Researcher: The surface this antibody Fv covers is a patch of loops, strands and a little helix on a PqqD family protein from Lactobacillus.

The target sequence is MNFNSKLIKNPMYKIRSFNDQKYLFSSTKAYKINQTAAFVWDELSKSPTYDKLYTALIEEYKNTDQKILRDDLEALINTYIKIGAVMALGD

The starting binder is VH: QVQLVQSGAEVKKPGASVKVSCKASGYTFTNYFMGWFRQAPGQGLEWIGDIDPEDGDTNYNEIFKGKATMTADTSTNTAYMELSSLRSEDTAVYYCSRRKYGITFKYWGQGTLVTVSS VL: DIQMTQRPDSLSASVGDRVTMSCKSSQSLRVSGENVNLLTWYQQKPGQPPKLLIYWASRRASGVPDRFSGSGSGTDFTFTISSLQPEDIATYYCQNTYTDITTFGQGTKVEIK

In silico complex, binder last:
Amino acid sequence: MNFNSKLIKNPMYKIRSFNDQKYLFSSTKAYKINQTAAFVWDELSKSPTYDKLYTALIEEYKNTDQKILRDDLEALINTYIKIGAVMALGD
Amino acid sequence: QVQLVQSGAEVKKPGASVKVSCKASGYTFTNYFMGWFRQAPGQGLEWIGDIDPEDGDTNYNEIFKGKATMTADTSTNTAYMELSSLRSEDTAVYYCSRRKYGITFKYWGQGTLVTVSS
Amino acid sequence: DIQMTQRPDSLSASVGDRVTMSCKSSQSLRVSGENVNLLTWYQQKPGQPPKLLIYWASRRASGVPDRFSGSGSGTDFTFTISSLQPEDIATYYCQNTYTDITTFGQGTKVEIK
């Protein structure tokens, strides 16, 4: 993961809730997401670098081991990139 | 090196089915969607759909729903696209291409000619 | 679906000429708040798969010669070959990559006089 890459949301993806479950919708698919994934999605509205996103995550989840948060964030962002929800701009 | 190697040309009669394969190498097969495209003789490119090899999830172009069926086999790193109820207008070159949003379709298979004739 | 319209359908030019062609989309391909447009240009020679030249409207893929460039924003895009070479005989396609449902223009065929 290039930590200096700017992360941009694909405008075709949106979050919706049904029956207390959050989903990330594209034009053709819905993906179940947890509260942490939804928090990260909201922070992506700022088009942050990975480092800025990580900083926001550790502030929100102060009671979780930082290594766990880093590994989970990297896995989440890689998934978002794979499904086309997020694009990484290299710098 | 990323490579996508497709199965050979096929000649079929109307009403038959054909299954085209696309063997991937040089990357982690489950990390990228595989797209499928059609190009009729002298025509432009059409997107058929794509498949996530990790879980088999698919997106189809509406005009190919019921016509094309995409599958993937992670044990052989091979994606498949099957066309049913072939008609003469299905005569085309069919391509696979690895899909990643943001750059989209850099790596392509060599194409598979499917000819449908009486 | 986003419709992609290319002009001209074909053109003929001499070696060394500057060649331009246009691609118009039925909807904006611009990522809101960013200078990113999700439009791709390909070169396709007879009997070959498409070759990626330009992504995000203006970024050259690795190994693509400097004479190939792309520009434009929103719905109006231009592809340019600054000095046409004999090996540039091909059909050029634009592609919308804004949605999961990707669509191509009909192509612009480039020939040498």

Modeller: Every structure and binding effect here is a computed estimate, untested by experiment. HC and LC mark the binder's heavy and light chains, each numbered sequentially; residues without a chain label are the target's.

Researcher: HC D52, in CDR-H2, forms a salt bridge with K82. How does HC D52Y affect recognition?

Modeller: Predicted recognition suffers, so the starting sequence remains the working design. No reliable pose emerges, but losing the negative charge beside the lysine is a plausible cause.

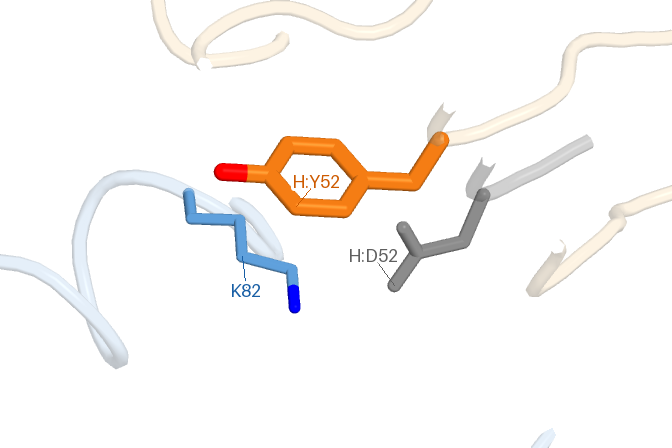
HC D52Y beside K82, with the old side chain gray, the new one orange and target residues blue. Dashes in these pictures mark polar contacts in a single prediction; a bond that most other predictions lack is treated as absent in the text.

Researcher: LC T99, in CDR-L3, rests against M12. What is the predicted consequence of LC T99F?

Modeller: Decline, so threonine stays. The phenylalanine cannot be placed with confidence; its ring may be too bulky here.

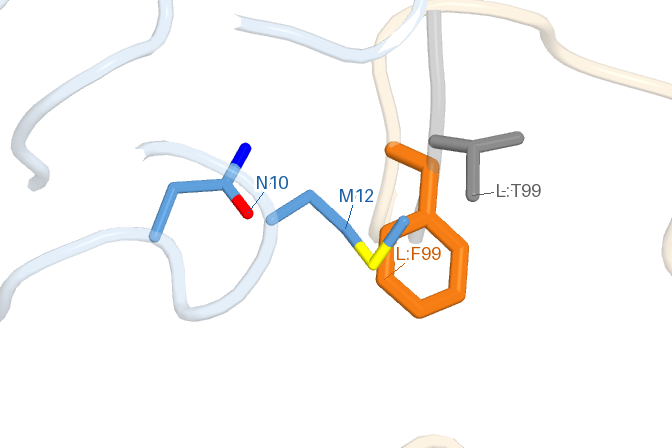
LC T99F with target N10 and M12.

Researcher: Next door, LC Y98 lies against P11 and M12. Would dropping LC Y98L from the panel mean missing a better binder?

Modeller: Yes, it is predicted to bind better and becomes the working design. Leucine keeps both contacts, and its backbone hydrogen-bonds to N10. LC D100 also gains a backbone hydrogen bond with S27 and packing against T28. A smaller hydrophobic side chain may let the loop settle closer.

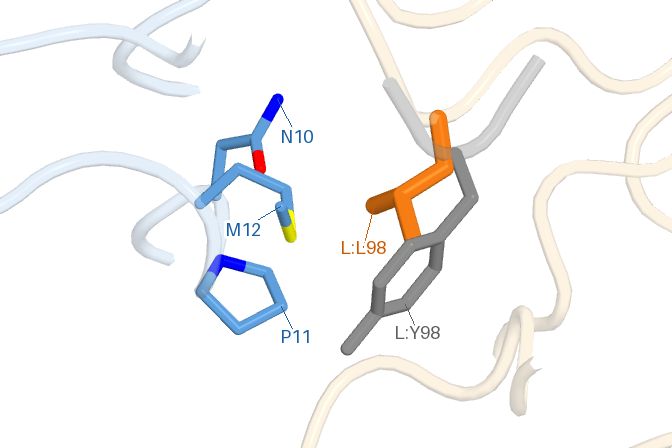
LC Y98L with target N10, P11 and M12.

Researcher: HC N59, in CDR-H2, hydrogen-bonds to T28. Can you help me understand the effect of HC N59T?

Modeller: Modelled recognition improves, and the substitution is carried forward. Threonine packs against T28 and hydrogen-bonds to K29, though HC D57 stops packing against that lysine. Having both a methyl and a hydroxyl probably suits this partly polar loop.

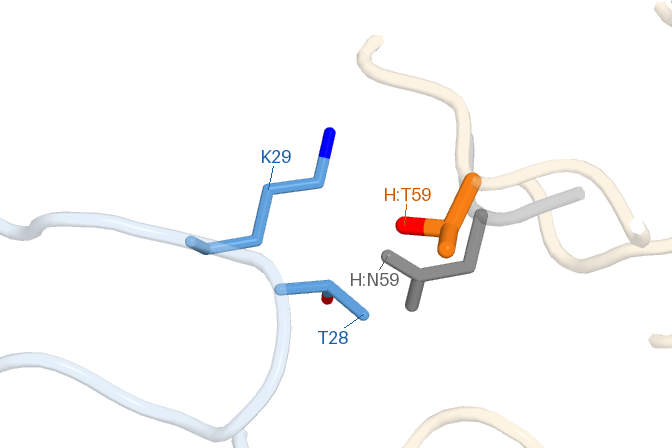
HC N59T with target T28 and K29.

Researcher: LC Y55 is a framework residue with no lasting target contact. What is the binding consequence of LC Y55L?

Modeller: Essentially none is predicted, so tyrosine stays. Leucine makes no lasting contact either, which may be why. LC V36 loses its packing against I8, apparently at little cost.

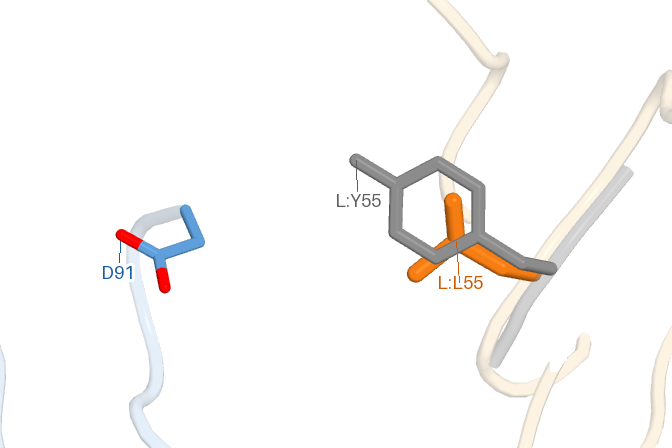
LC Y55L with target D91.

Researcher: LC R30, in CDR-L1, only grazes P11. Would skipping LC R30K mean overlooking a better binder?

Modeller: No, it is expected to bind about the same and is not adopted. Lysine keeps the positive charge and the glancing contact, so the target probably meets much the same surface.

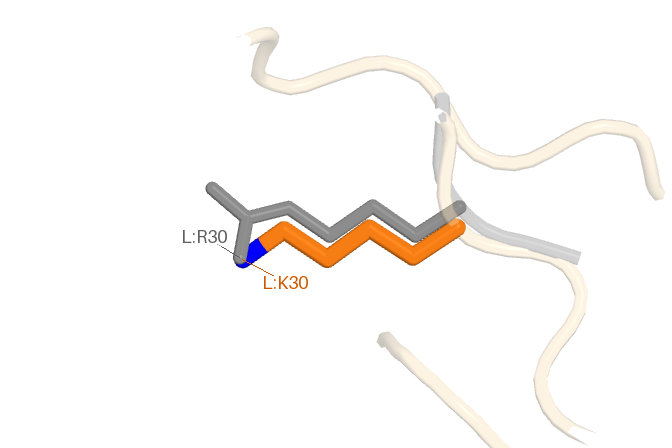
LC R30K, with no target residue near enough to draw.

Researcher: HC G102, in CDR-H3, just brushes M87. What does HC G102V do to recognition?

Modeller: It suffers badly in the prediction, so glycine stays. Valine presses against G84 and M87, while LC V36 loses I8. Added contact need not mean better fit: the branched side chain may crowd the site or disfavor a loop shape that glycine allows.

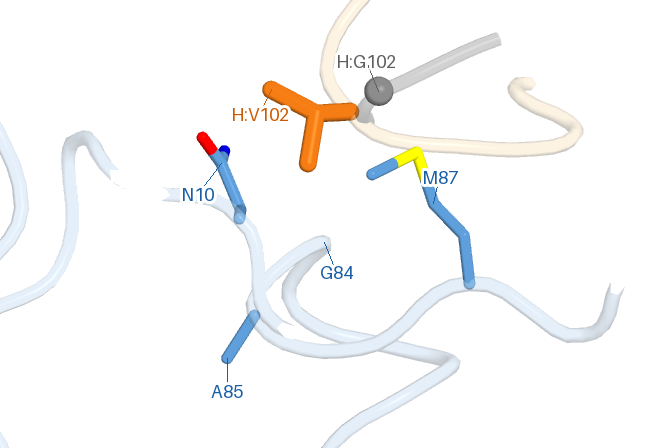
HC G102V with target N10, G84, A85 and M87, the old binder overlaid on the new pose.

Researcher: LC T102, in CDR-L3, has no persistent contact with the target. Briefly, what follows from LC T102I?

Modeller: A large predicted improvement, and it joins the working design. Isoleucine has no persistent contact either, and LC D100 loses a backbone hydrogen bond with S27, so the contacts don't explain the gain. Better support for the loop from within the antibody is one possibility.

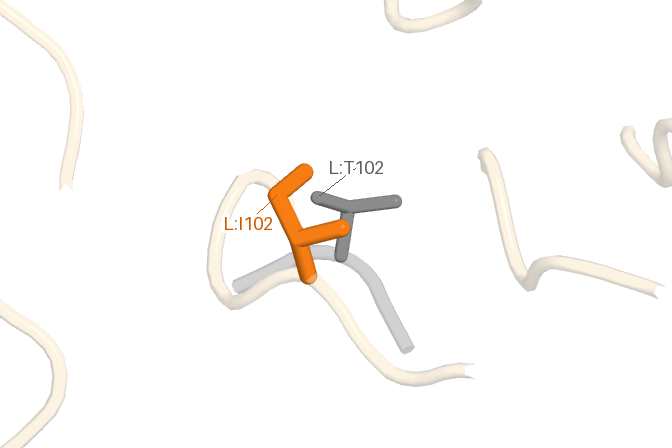
LC T102I, with no target residue within drawing range.

Researcher: LC D100, also in CDR-L3, hydrogen-bonds to S26, T28 and the backbone of S27 and T28, and packs against T28. Would leaving out LC D100T forfeit a better binder?

Modeller: No, predicted binding falls sharply, and aspartate stays. Threonine hydrogen-bonds to S27 and T28 but loses S26, the backbone bonds and the packing, although HC D57 regains packing against K29. A hydroxyl probably cannot replace a carboxylate that accepts hydrogen bonds from around this loop.

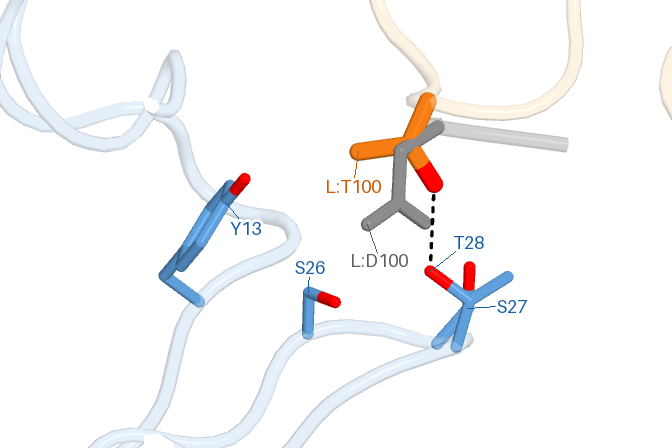
LC D100T with target Y13, S26, S27 and T28.

Researcher: Its neighbor LC I101 sits against S27 and T28. How does recognition respond to LC I101L?

Modeller: It looks essentially the same in the model, so isoleucine remains. Leucine keeps T28, while LC T99 takes up the packing against S27, which may even things out.

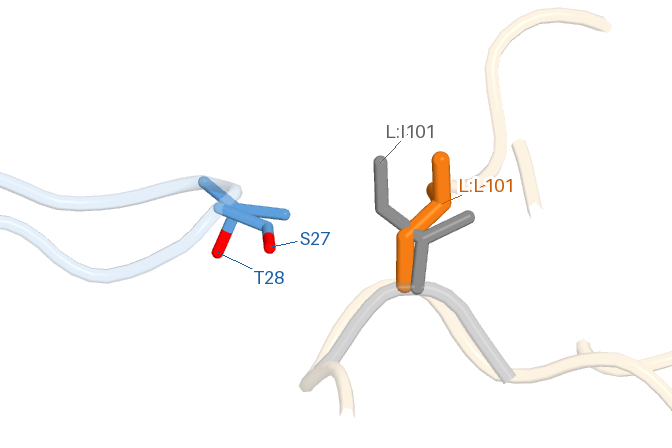
LC I101L with target S27 and T28.

Researcher: HC I103, in CDR-H3, skims N10, Y13 and G84, and LC V31, in CDR-L1, rests on P11. What is predicted for HC I103L together with LC V31L?

Modeller: Decline, and the pair is set aside. HC L103 skims I83 and G84, while LC L31 packs against I8, P11 and M87. HC R99 gains a hydrogen bond to the K82 backbone, and LC E34 loses its bond to S47. Extra bulk may displace CDR-L1, but neither substitution is isolated.

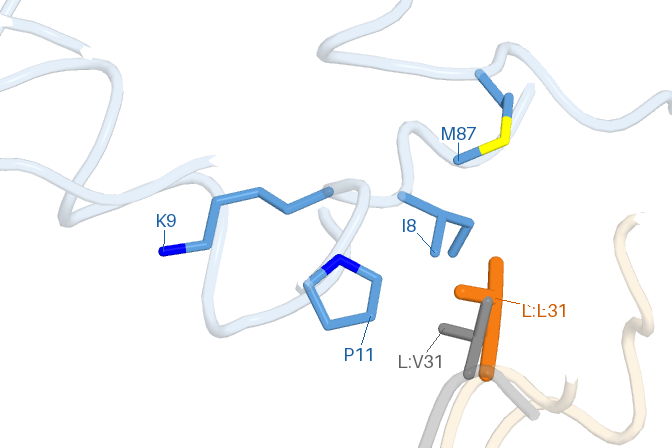
LC V31L with target I8, K9, P11 and M87.

Researcher: LC V31 still rests on P11, then, and LC D100 holds the loop from S26 to T28. Would dropping the design with LC V31I and LC D100E mean missing a better binder?

Modeller: No, computed binding declines, so neither is kept. Isoleucine adds I8, and glutamate retains aspartate's contacts while adding hydrogen bonds to Y13 and S27. Those contacts don't account for the decline; either larger side chain might strain the fit.

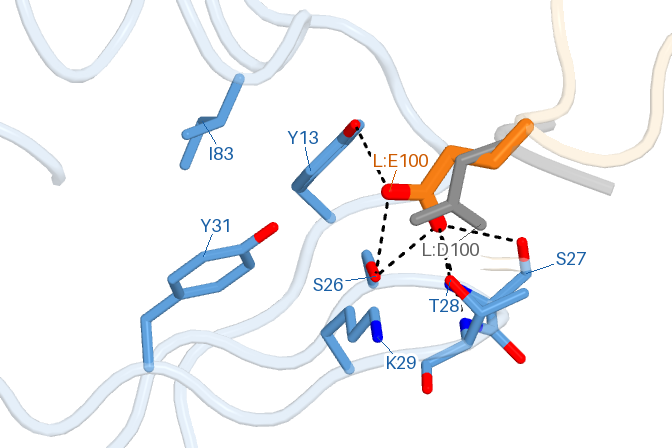
LC D100E with target residues including Y13, S26, S27 and T28.

Researcher: With HC I103 skimming N10, Y13 and G84, and LC T99 against M12, how does HC I103L plus LC T99S affect recognition?

Modeller: Predicted recognition improves, and both enter the working design. Serine trades M12 packing for a hydrogen bond to S27, while leucine keeps the light contacts and also brushes I83. The new bond may help, but the credit belongs to the pair. HC I103L also appears in a losing design, so its own effect is unclear.

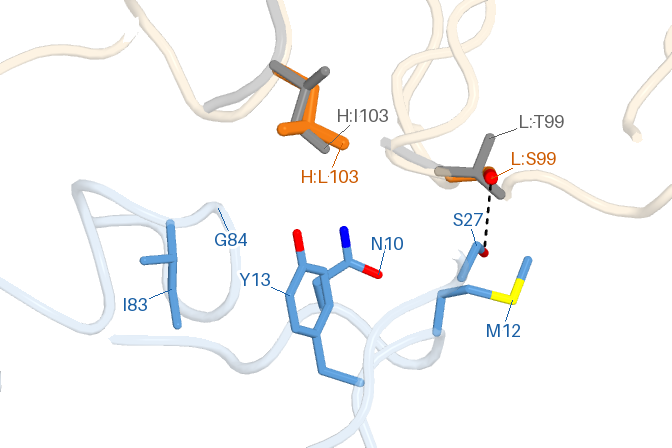
HC I103L and LC T99S with target N10, M12, Y13, S27, I83 and G84.

Researcher: HC N31, in CDR-H1, hardly reaches K82, and LC L38, in CDR-L1, lies against M87. How would you sum up HC N31W with LC L38Y?

Modeller: As a predicted decline, leaving the working design unchanged. Tryptophan still hardly reaches K82, while tyrosine covers N10, P11 and M87. HC R99 bonds to the K82 backbone, HC L103 packs against G84, and LC V31 replaces LC V36 against I8. The rings may force an unfavorable rearrangement, though the contacts offer no clear cause.

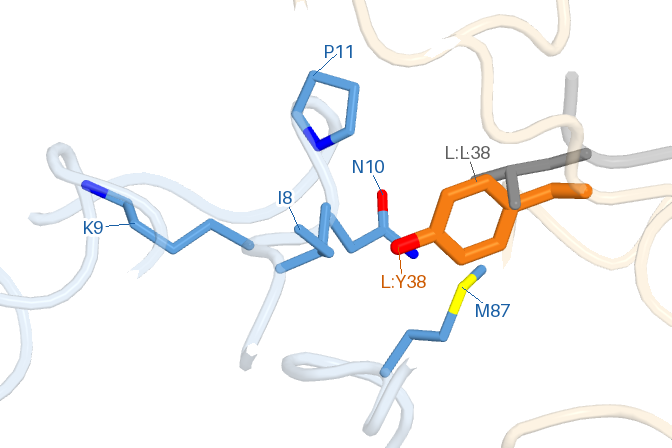
LC L38Y with target I8, K9, N10, P11 and M87.

Researcher: LC E34, in CDR-L1, forms a salt bridge with K6, packs against I8 and hydrogen-bonds to S47. Would omitting LC E34Q cost us a better binder?

Modeller: No, predicted binding is about the same, and glutamate stays. Glutamine keeps I8 and S47 without the salt bridge, suggesting that the charge contributes little here.

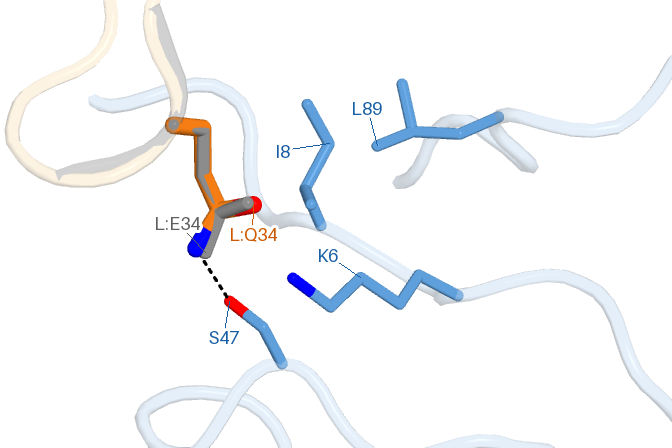
LC E34Q with target K6, I8, S47 and L89.

Researcher: Which design comes out best overall?

Modeller: The one carrying HC N59T, HC I103L, LC Y98L, LC T99S and LC T102I. It is predicted to bind far better than the start, with a confidently modelled interface.

Its sequence is VH: QVQLVQSGAEVKKPGASVKVSCKASGYTFTNYFMGWFRQAPGQGLEWIGDIDPEDGDTTYNEIFKGKATMTADTSTNTAYMELSSLRSEDTAVYYCSRRKYGLTFKYWGQGTLVTVSS VL: DIQMTQRPDSLSASVGDRVTMSCKSSQSLRVSGENVNLLTWYQQKPGQPPKLLIYWASRRASGVPDRFSGSGSGTDFTFTISSLQPEDIATYYCQNTLSDIITFGQGTKVEIK

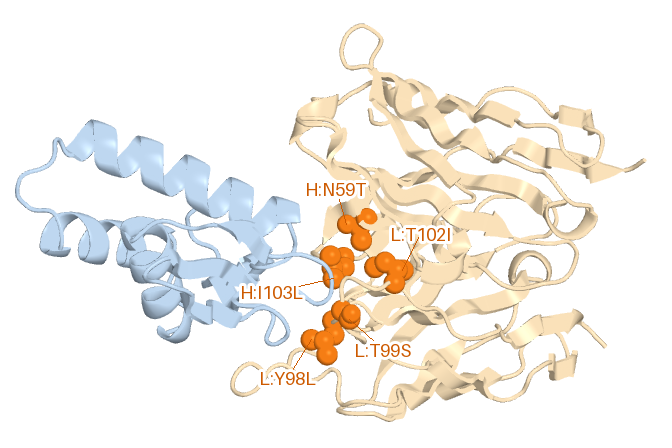
The whole final complex, with the target pale blue, the binder pale orange and side chains that differ from the start as orange spheres.

Researcher: What does this target want from a binder?

Modeller: The predictions favor acidic partners for K82 and K29: HC D52 and HC E54 meet K82, helped by HC F33 packing and the HC T30 backbone, while HC D57 meets K29, with threonine alongside at HC 59. At the loop from S26 to T28, they favor aspartate at LC 100 and an aliphatic residue at LC 101. Serine at LC 99 is favored in combination with leucine at HC 103.

For the nonpolar surface, they favor leucine at LC 98 against P11 and M12, while LC V31, LC V36, LC L38 and LC W56 cover I8, P11, M87 and L89. Isoleucine is strongly favored at LC 102 despite lacking steady contact.

They argue against aromatic rings at HC 52 and LC 99, giving up the LC D100 carboxylate, or replacing HC G102 with valine. Larger residues at LC 31 and LC 38 also deserve caution, though they appear only in paired substitutions. On this surface, more contact alone does not mean better predicted binding.